User: The target is a bacterial YdhG-like domain-containing protein. What site does my 67-residue minibinder cover?

Target sequence: MDTFNTFLETIDNDKHKATLSEVLNWIADTFPNLKTTIKWNQPMFTDHGTFIIGFSVAKQHFSIAPEAKALKEYTQQIEAAGYSQTSNLFRIKWSQDVNYTLLKSIIQYNIDDKSHCDTFWRP

Starting binder: DKEREAKFEALKAETMALLEKKAEALQKESQKAYDLAMALMFKYEKLISDVDNMEELEEVYKEVEAI

This is the structural model for those sequences.
């Protein structure tokens, strides 16, 4: 059963739904060892019980939360891709292209950096 | 005195074990605090981003301030 279907059904705009569905499916296909879960009504991927990356939706963008350490590591690459960011998340406007090379790098960084992490969040 | 030294070393080991138990409890509380922080971040990033007027934004500001 696709864990994210109920979340995706809450997205009214069909193009936005299709865009985020494509991103989530791409992650599942590219990183098949990640597990999918919903927490705080948001789609997330975990590895051996630790948080890897999460998503949320707003009117003009979706937000990507890779934990503060990963965001700091990739601050310059996120800026170069044209994405706005805070200390905890970055945003991709629905009008922008998704930079899958960057997304792959961030996810792989967390998988590697958290390979021995036994808590949900970094301690 | 051999007995005193054994009791001293046993209490050292016991004190260390108690410290590790207390530190583990504090780390568990840190995970709970981070859970709350991220739940609030997800909720309010959306609300702040999606407001359409000053009155709604002032209401959201007051909610965030009250956290």
């Amino acid at each position: 059963m696709d864990t994210f279907n109920t979340f995706l059904e809450t997205i009214d705009n069909d193009k936005h739904k299709a865009t985020l569905s494509e991103v989530l499916n791409w992650i599942a296909d590219t990183f098949p060892n990640l597990k999918t879960t919903i927490k705080w009504n948001q789609p997330m991927f975990t590895d051996h019980g630790t948080f890897i990356i999460g998503f949320s939706v707003a009117k003009q963008h979706f937000s990507i939360a890779p934990e503060a350490k990963a965001l700091k590591e990739y601050t310059q690459q996120i800026e170069a891709a044209g994405y706005s960011q805070t200390s905890n998340l970055f945003r991709i406007k629905w009008s922008q292209d998704v930079n899958y090379t960057l997304l792959k790098s961030i996810i792989q960084y967390n998988i590697d950096d958290k390979s021995h992490c036994d808590t949900f969040w970094r301690p | 005195d051999k007995e005193r030294e054994a009791k001293f070393e046993a209490l050292k080991a016991e004190t260390m074990a108690l410290l590790e138990k207390k530190a583990e409890a504090l780390q568990k509380e840190s995970q709970k605090a981070y859970d709350l922080a991220m739940a609030l971040m997800f909720k309010y990033e959306k609300l702040i981003s999606d407001v359409d007027n000053m009155e709604e934004l002032e209401e959201v500001y007051k909610e965030v301030e009250a956290i």

Advisor: The site is a set of strands and their neighbouring loops. The binder's second helix lies across it, running from the target's Trp121 and Trp40, past Ser63 and Arg91, to Lys59. All structures here, and all verdicts on whether an edit strengthens, weakens or maintains binding, are computed rather than measured. Each round is compared with the template, the best design so far.

User: Round 1 changes aspartate 35 to valine, methionine 41 to histidine and glutamate 45 to lysine. What happens?

Advisor: Predicted affinity falls sharply, and the binder cannot be placed reliably. In the template's second helix, Asp35 hydrogen-bonds to target Trp121, Met41 rests against target Asn88, and Glu45 forms a salt bridge with target Arg91. A lysine facing that arginine could be repelled, but no edit can be blamed individually.

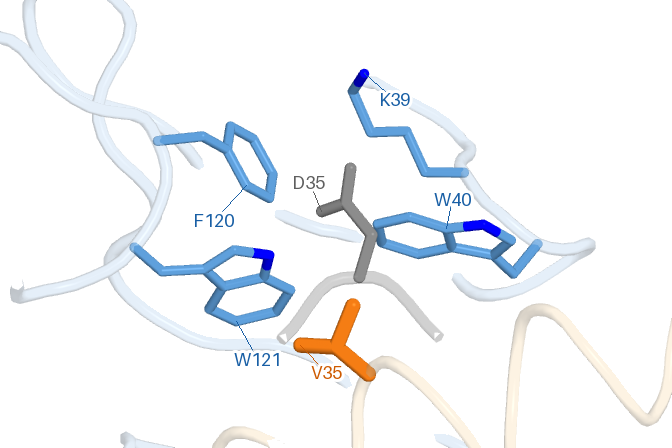
Aspartate 35 to valine, with the old side chain gray, the new one orange, and target residues including Trp40 and Trp121 blue. Only one of the repeated predictions is pictured each time, with dashes for its possible hydrogen bonds; the text counts only contacts that most of the models share.

User: What about lysine 46 to phenylalanine?

Advisor: It is expected to hurt badly. Lys46, on the binder's second helix, donates a hydrogen bond to the backbone of target Val57. Phenylalanine cannot, and its ring may fit poorly, though without a dependable pose the cause stays uncertain.

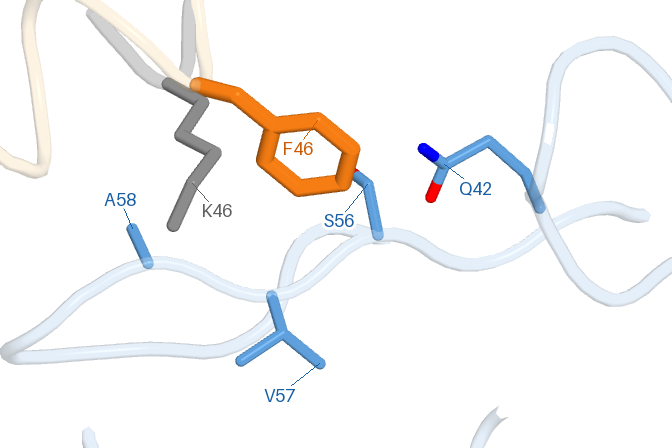
Lysine 46 to phenylalanine, beside target Gln42, Ser56 and Val57.

User: And glutamine 31 to serine, phenylalanine 42 to aspartate and lysine 46 to arginine?

Advisor: This is a much poorer predicted binder, with no trustworthy pose. Binder Phe42 normally sits among target Trp40, Gln42, Met44, Ser56 and Ala65, while binder Gln31 hydrogen-bonds to the backbone of target Phe120 and Trp121. Burying a charge in place of the ring is probably costly, and serine may fall short of that backbone, but these effects cannot be separated.

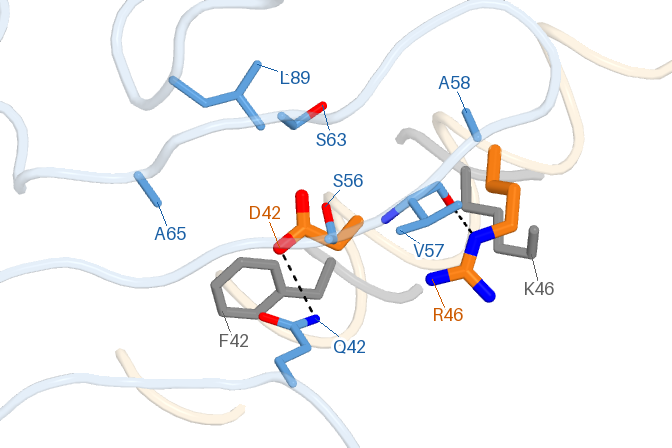
Phenylalanine 42 to aspartate and lysine 46 to arginine, with target Gln42, Ser56, Val57 and Ala65.

User: Round 4 is aspartate 50 to proline. How does it fare?

Advisor: The predicted effect is strongly negative, so the starting design remains the template. Binder Asp50, late in the second helix, lies against target Ala58 and Lys59 and hydrogen-bonds with the latter. Proline lacks an amide hydrogen and may distort this turn, although no convincing complex emerges to confirm that.

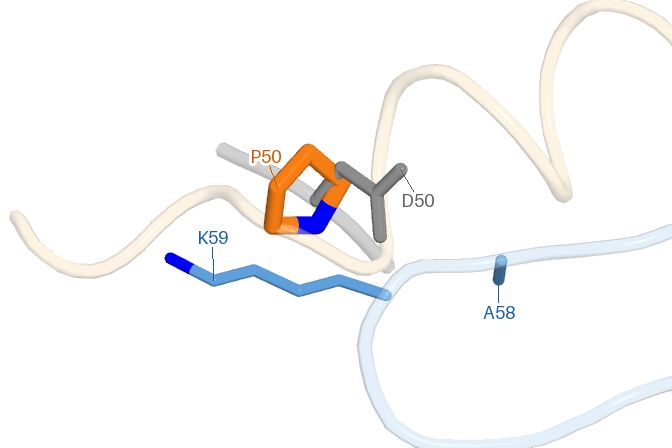
Aspartate 50 to proline, next to target Ala58 and Lys59.

User: What comes of glutamine 31 to arginine, methionine 38 to aspartate and methionine 41 to arginine?

Advisor: Predicted affinity falls steeply, leaving the binder's placement unresolved. In the template, Gln31 and Met38 both press against target Trp121, and Met41 meets target Asn88. Charged replacements may suit this uncharged patch poorly, but their separate shares are unknown.

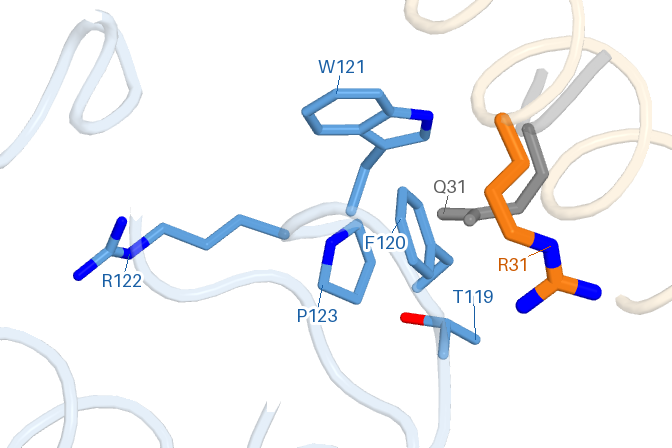
Glutamine 31 to arginine, by the target loop from Thr119 to Pro123.

User: Round 6 changes glutamate 20 to aspartate. What does that do?

Advisor: Predicted affinity rises greatly, and this becomes the template. Glu20, on the binder's first helix, has no lasting contact, whereas Asp20 hydrogen-bonds to the backbone and side chain of target Ser87. The shorter side chain plausibly holds its carboxylate at a better distance. Binder Met16 and Gln27 also engage target Thr86 and Asn88, respectively, although some bonds to target Lys59 disappear.

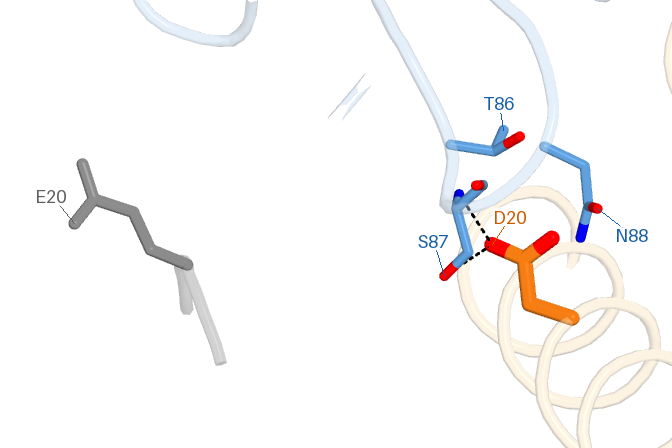
Glutamate 20 to aspartate, with target Thr86, Ser87 and Asn88.

User: How about alanine 39 to lysine?

Advisor: That makes a far poorer predicted binder. Either residue touches target Trp40 from the second helix. However, binder Asp20 loses its bonds to target Ser87, and binder Met16 leaves target Thr86. The longer side chain may shift the binder enough to loosen its first helix.

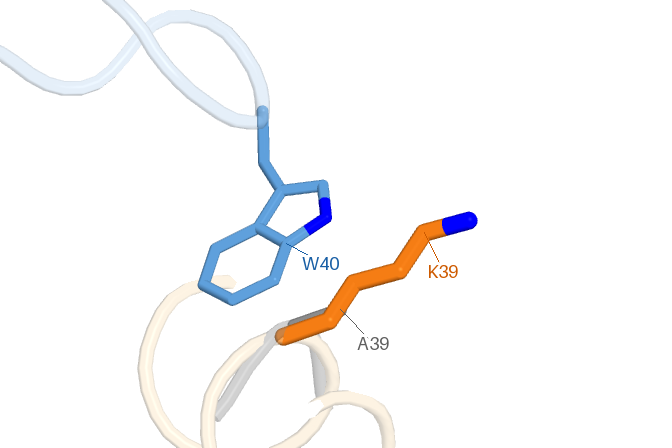
Alanine 39 to lysine, beside target Trp40.

User: And tyrosine 34 to valine?

Advisor: The edit is expected to hurt considerably. Valine still reaches target Trp121 from the second helix, but a small branched group probably covers it less well than an aromatic ring, and valine is less suited to helices. Binder Met16 also loses target Thr86, and new polar contacts elsewhere apparently do not compensate.

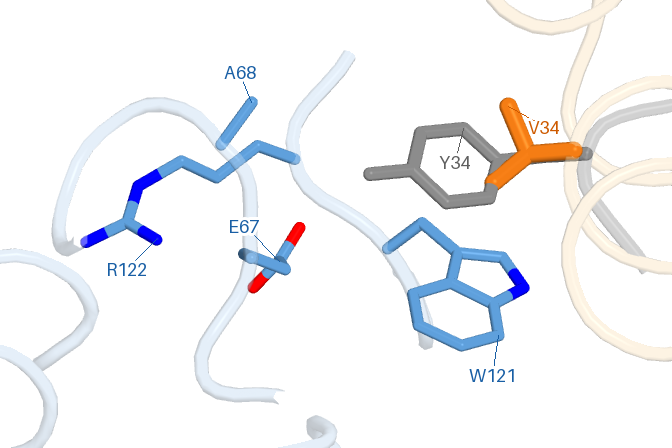
Tyrosine 34 to valine, near target Glu67, Trp121 and Arg122.

User: Round 9 is lysine 7 to arginine. What is the result?

Advisor: The predicted effect is positive, and Arg7 joins Asp20 in the template. Neither residue at this first-helix position keeps in contact with the target, so the contacts do not explain the gain.

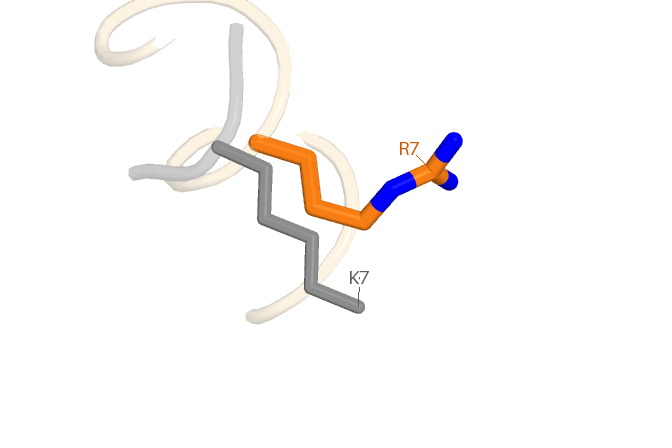
Lysine 7 to arginine, with no target residue near enough to draw.

User: What does alanine 39 to lysine do on this template?

Advisor: Predicted affinity again falls a long way. The contact with target Trp40 persists, but binder Met16, Asp20 and Gln27 lose contacts along the target loop from Thr86 to Asn88. The repetition suggests that this position needs a small residue for both helices to sit well.

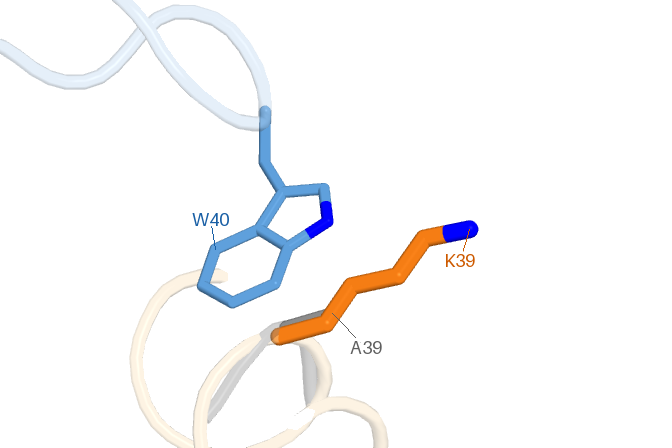
Alanine 39 to lysine, shown with target Trp40.

User: Next come aspartate 1 to serine, alanine 23 to valine and aspartate 35 to serine. How do they do?

Advisor: Together they give a better predicted binder, and all are carried forward. Binder position 1 makes no stable contact either way, and Val23 on the first helix only grazes target Asn88, as alanine does. Ser35 keeps aspartate's contact with target Trp40 and hydrogen bond to Trp121.

Elsewhere, binder Tyr34 gains a hydrogen bond to target Glu67, and binder Asp52 regains a salt bridge with target Lys59. Binder Phe42 and Lys46 let go of target Trp40 and Val57, respectively. No single edit can be credited.

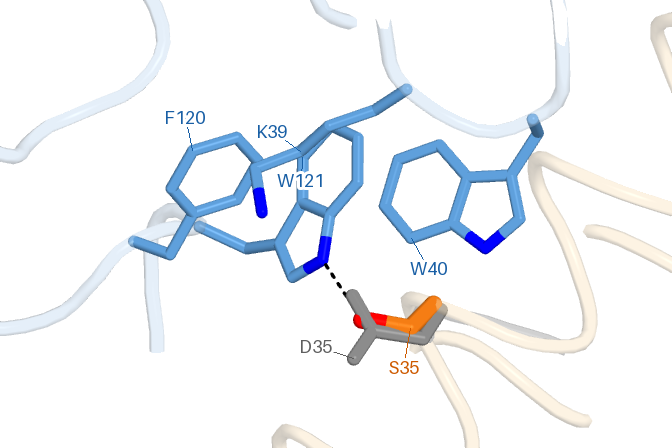
Aspartate 35 to serine, near target Trp40 and Trp121.

User: Round 12 changes glutamine 31 to tryptophan. What follows?

Advisor: Predicted affinity falls. Tryptophan lies against target Thr119, Phe120 and Trp121 but gives up glutamine's hydrogen bonds to that loop's backbone. Binder Tyr34 also loses its bond to target Glu67. Added bulk seems not to replace a well-placed amide.

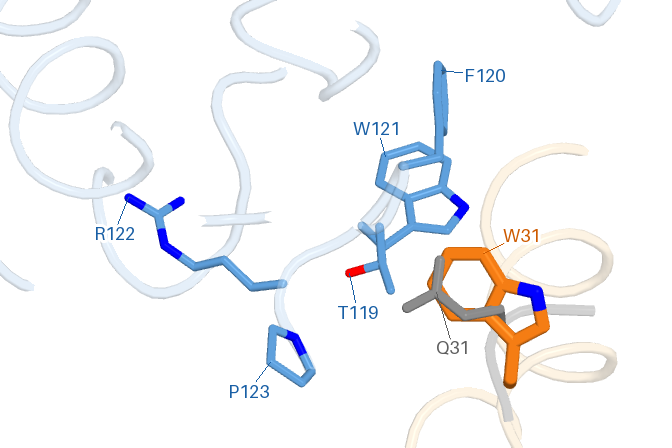
Glutamine 31 to tryptophan, alongside target Thr119, Phe120 and Trp121.

User: What about methionine 16 to isoleucine?

Advisor: Predicted binding is about the same, and the template stays. Binder Met16 leans on target Thr86, while isoleucine only brushes Thr86 and Arg91. Close packing here therefore seems to contribute little by itself.

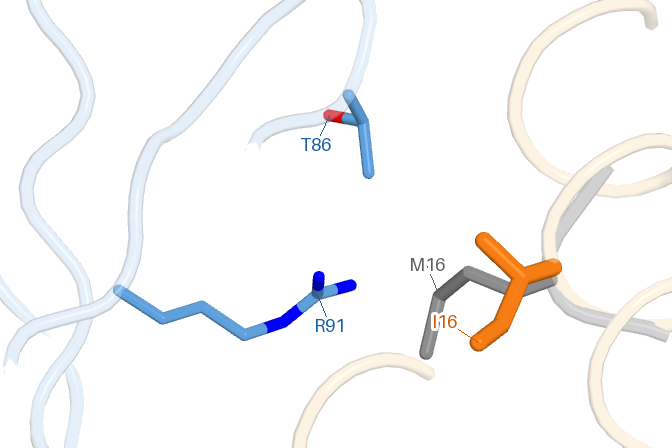
Methionine 16 to isoleucine, with target Thr86 and Arg91.

User: And methionine 41 to threonine?

Advisor: The predicted effect is roughly neutral, so methionine is kept. Threonine retains the contact with target Leu89 but loses Asn88, which binder Met38 now touches. That neighbour may make up for the smaller side chain.

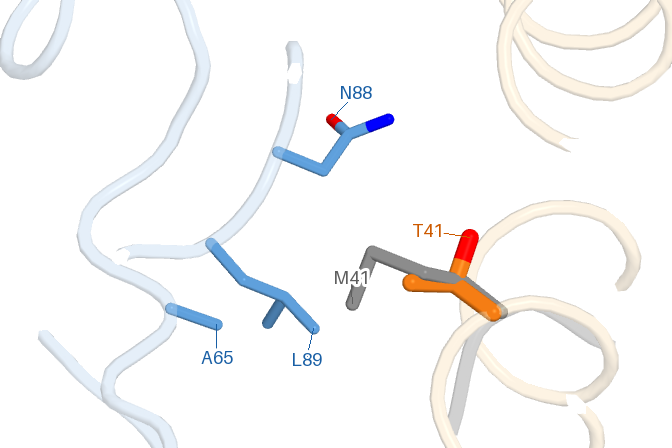
Methionine 41 to threonine, near target Ala65, Asn88 and Leu89.

User: Round 15 is tyrosine 34 to histidine. How does it compare?

Advisor: Predicted affinity holds about level, leaving the template unchanged. Histidine still sits against target Trp121 but lacks tyrosine's hydrogen bond to target Glu67. This suggests that the ring matters more than that bond.

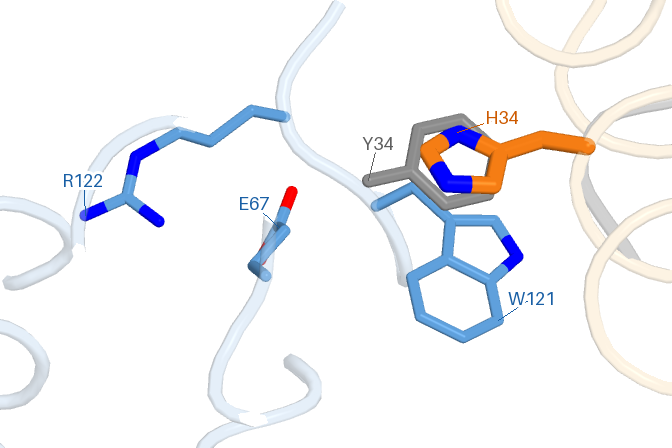
Tyrosine 34 to histidine, beside target Glu67 and Trp121.

User: What about tyrosine 34 to arginine?

Advisor: It is expected to hurt a great deal. Arginine touches target Trp121 and trades the Glu67 bond for one to the backbone of target Arg122. Since histidine is tolerated while valine and arginine are not, an aromatic ring against Trp121 is the likeliest requirement.

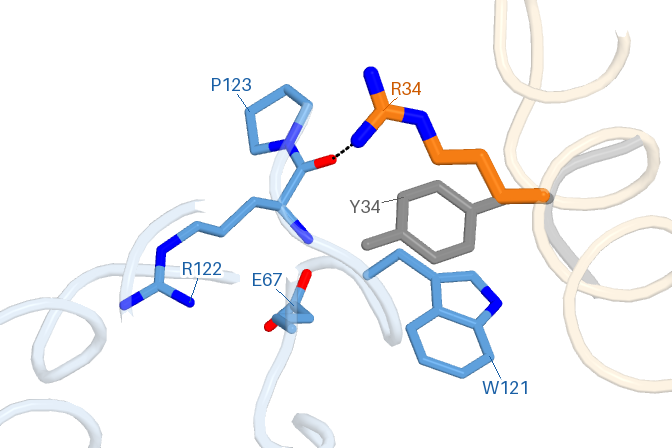
Tyrosine 34 to arginine, with target Glu67, Trp121 and Arg122.

User: How do aspartate 20 to asparagine, glutamine 31 to arginine and methionine 38 to lysine fare?

Advisor: Their predicted effect is heavily negative. Binder Asn20 touches target Thr86 but loses the Ser87 hydrogen bonds. Binder Arg31 merely skims target Thr119, without glutamine's backbone bonds. Binder Lys38 stays on target Trp121 and adds a hydrogen bond to Asn88. Weakening the hold on both loops could explain the drop, though no edit is isolated.

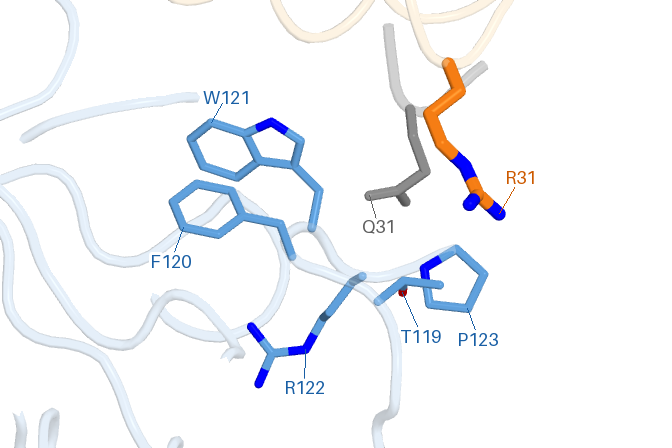
Glutamine 31 to arginine, near target Thr119, Phe120 and Trp121.

User: Round 18 changes glutamate 45 to aspartate. What happens?

Advisor: Predicted affinity hardly moves, and glutamate stays. Aspartate loses the hydrogen bond to target His61 but keeps the one to Ser63, the contact with Leu89 and the salt bridge with Arg91. The negative charge appears more important than side-chain length.

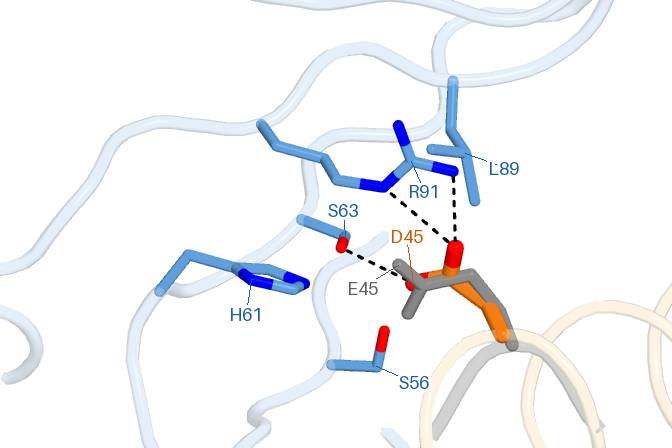
Glutamate 45 to aspartate, among target His61, Ser63, Leu89 and Arg91.

User: Which design is best overall?

Advisor: The template from round 11, a far better predicted binder than the start. It carries aspartate 1 to serine, lysine 7 to arginine, glutamate 20 to aspartate, alanine 23 to valine and aspartate 35 to serine.

Final binder: SKEREARFEALKAETMALLDKKVEALQKESQKAYSLAMALMFKYEKLISDVDNMEELEEVYKEVEAI

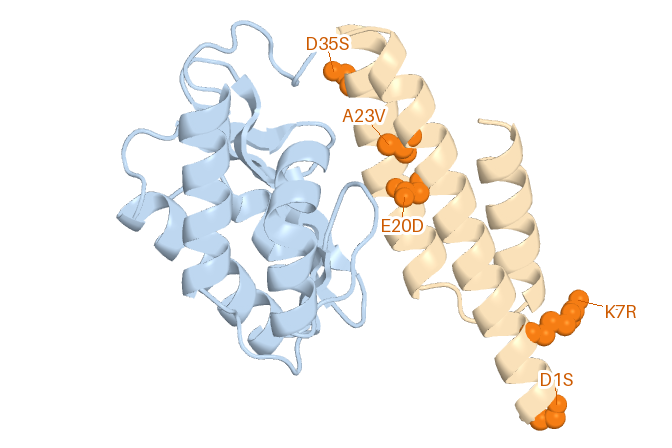
The final complex, with the target pale blue, the binder pale orange and side chains that differ from the start as orange spheres.

User: What does this target want from a binder?

Advisor: The predictions favor aspartate at binder position 20, bonded to target Ser87. Around target Trp121 and Trp40, they favor a binder with glutamine at 31, an aromatic ring at 34, a small polar residue at 35 and alanine at 39. Over the strands, they favor an acidic residue at binder position 45, facing target Arg91. Binder Met38 and Phe42 supply hydrophobic packing that looks worth keeping, though both change only alongside other edits. Positions 16 and 41 appear more forgiving.

In the binder, the predictions argue against lysine at 39, phenylalanine at 46, proline at 50, valine or arginine at 34, and exchanging the hydrogen bonds of Gln31 for bulk.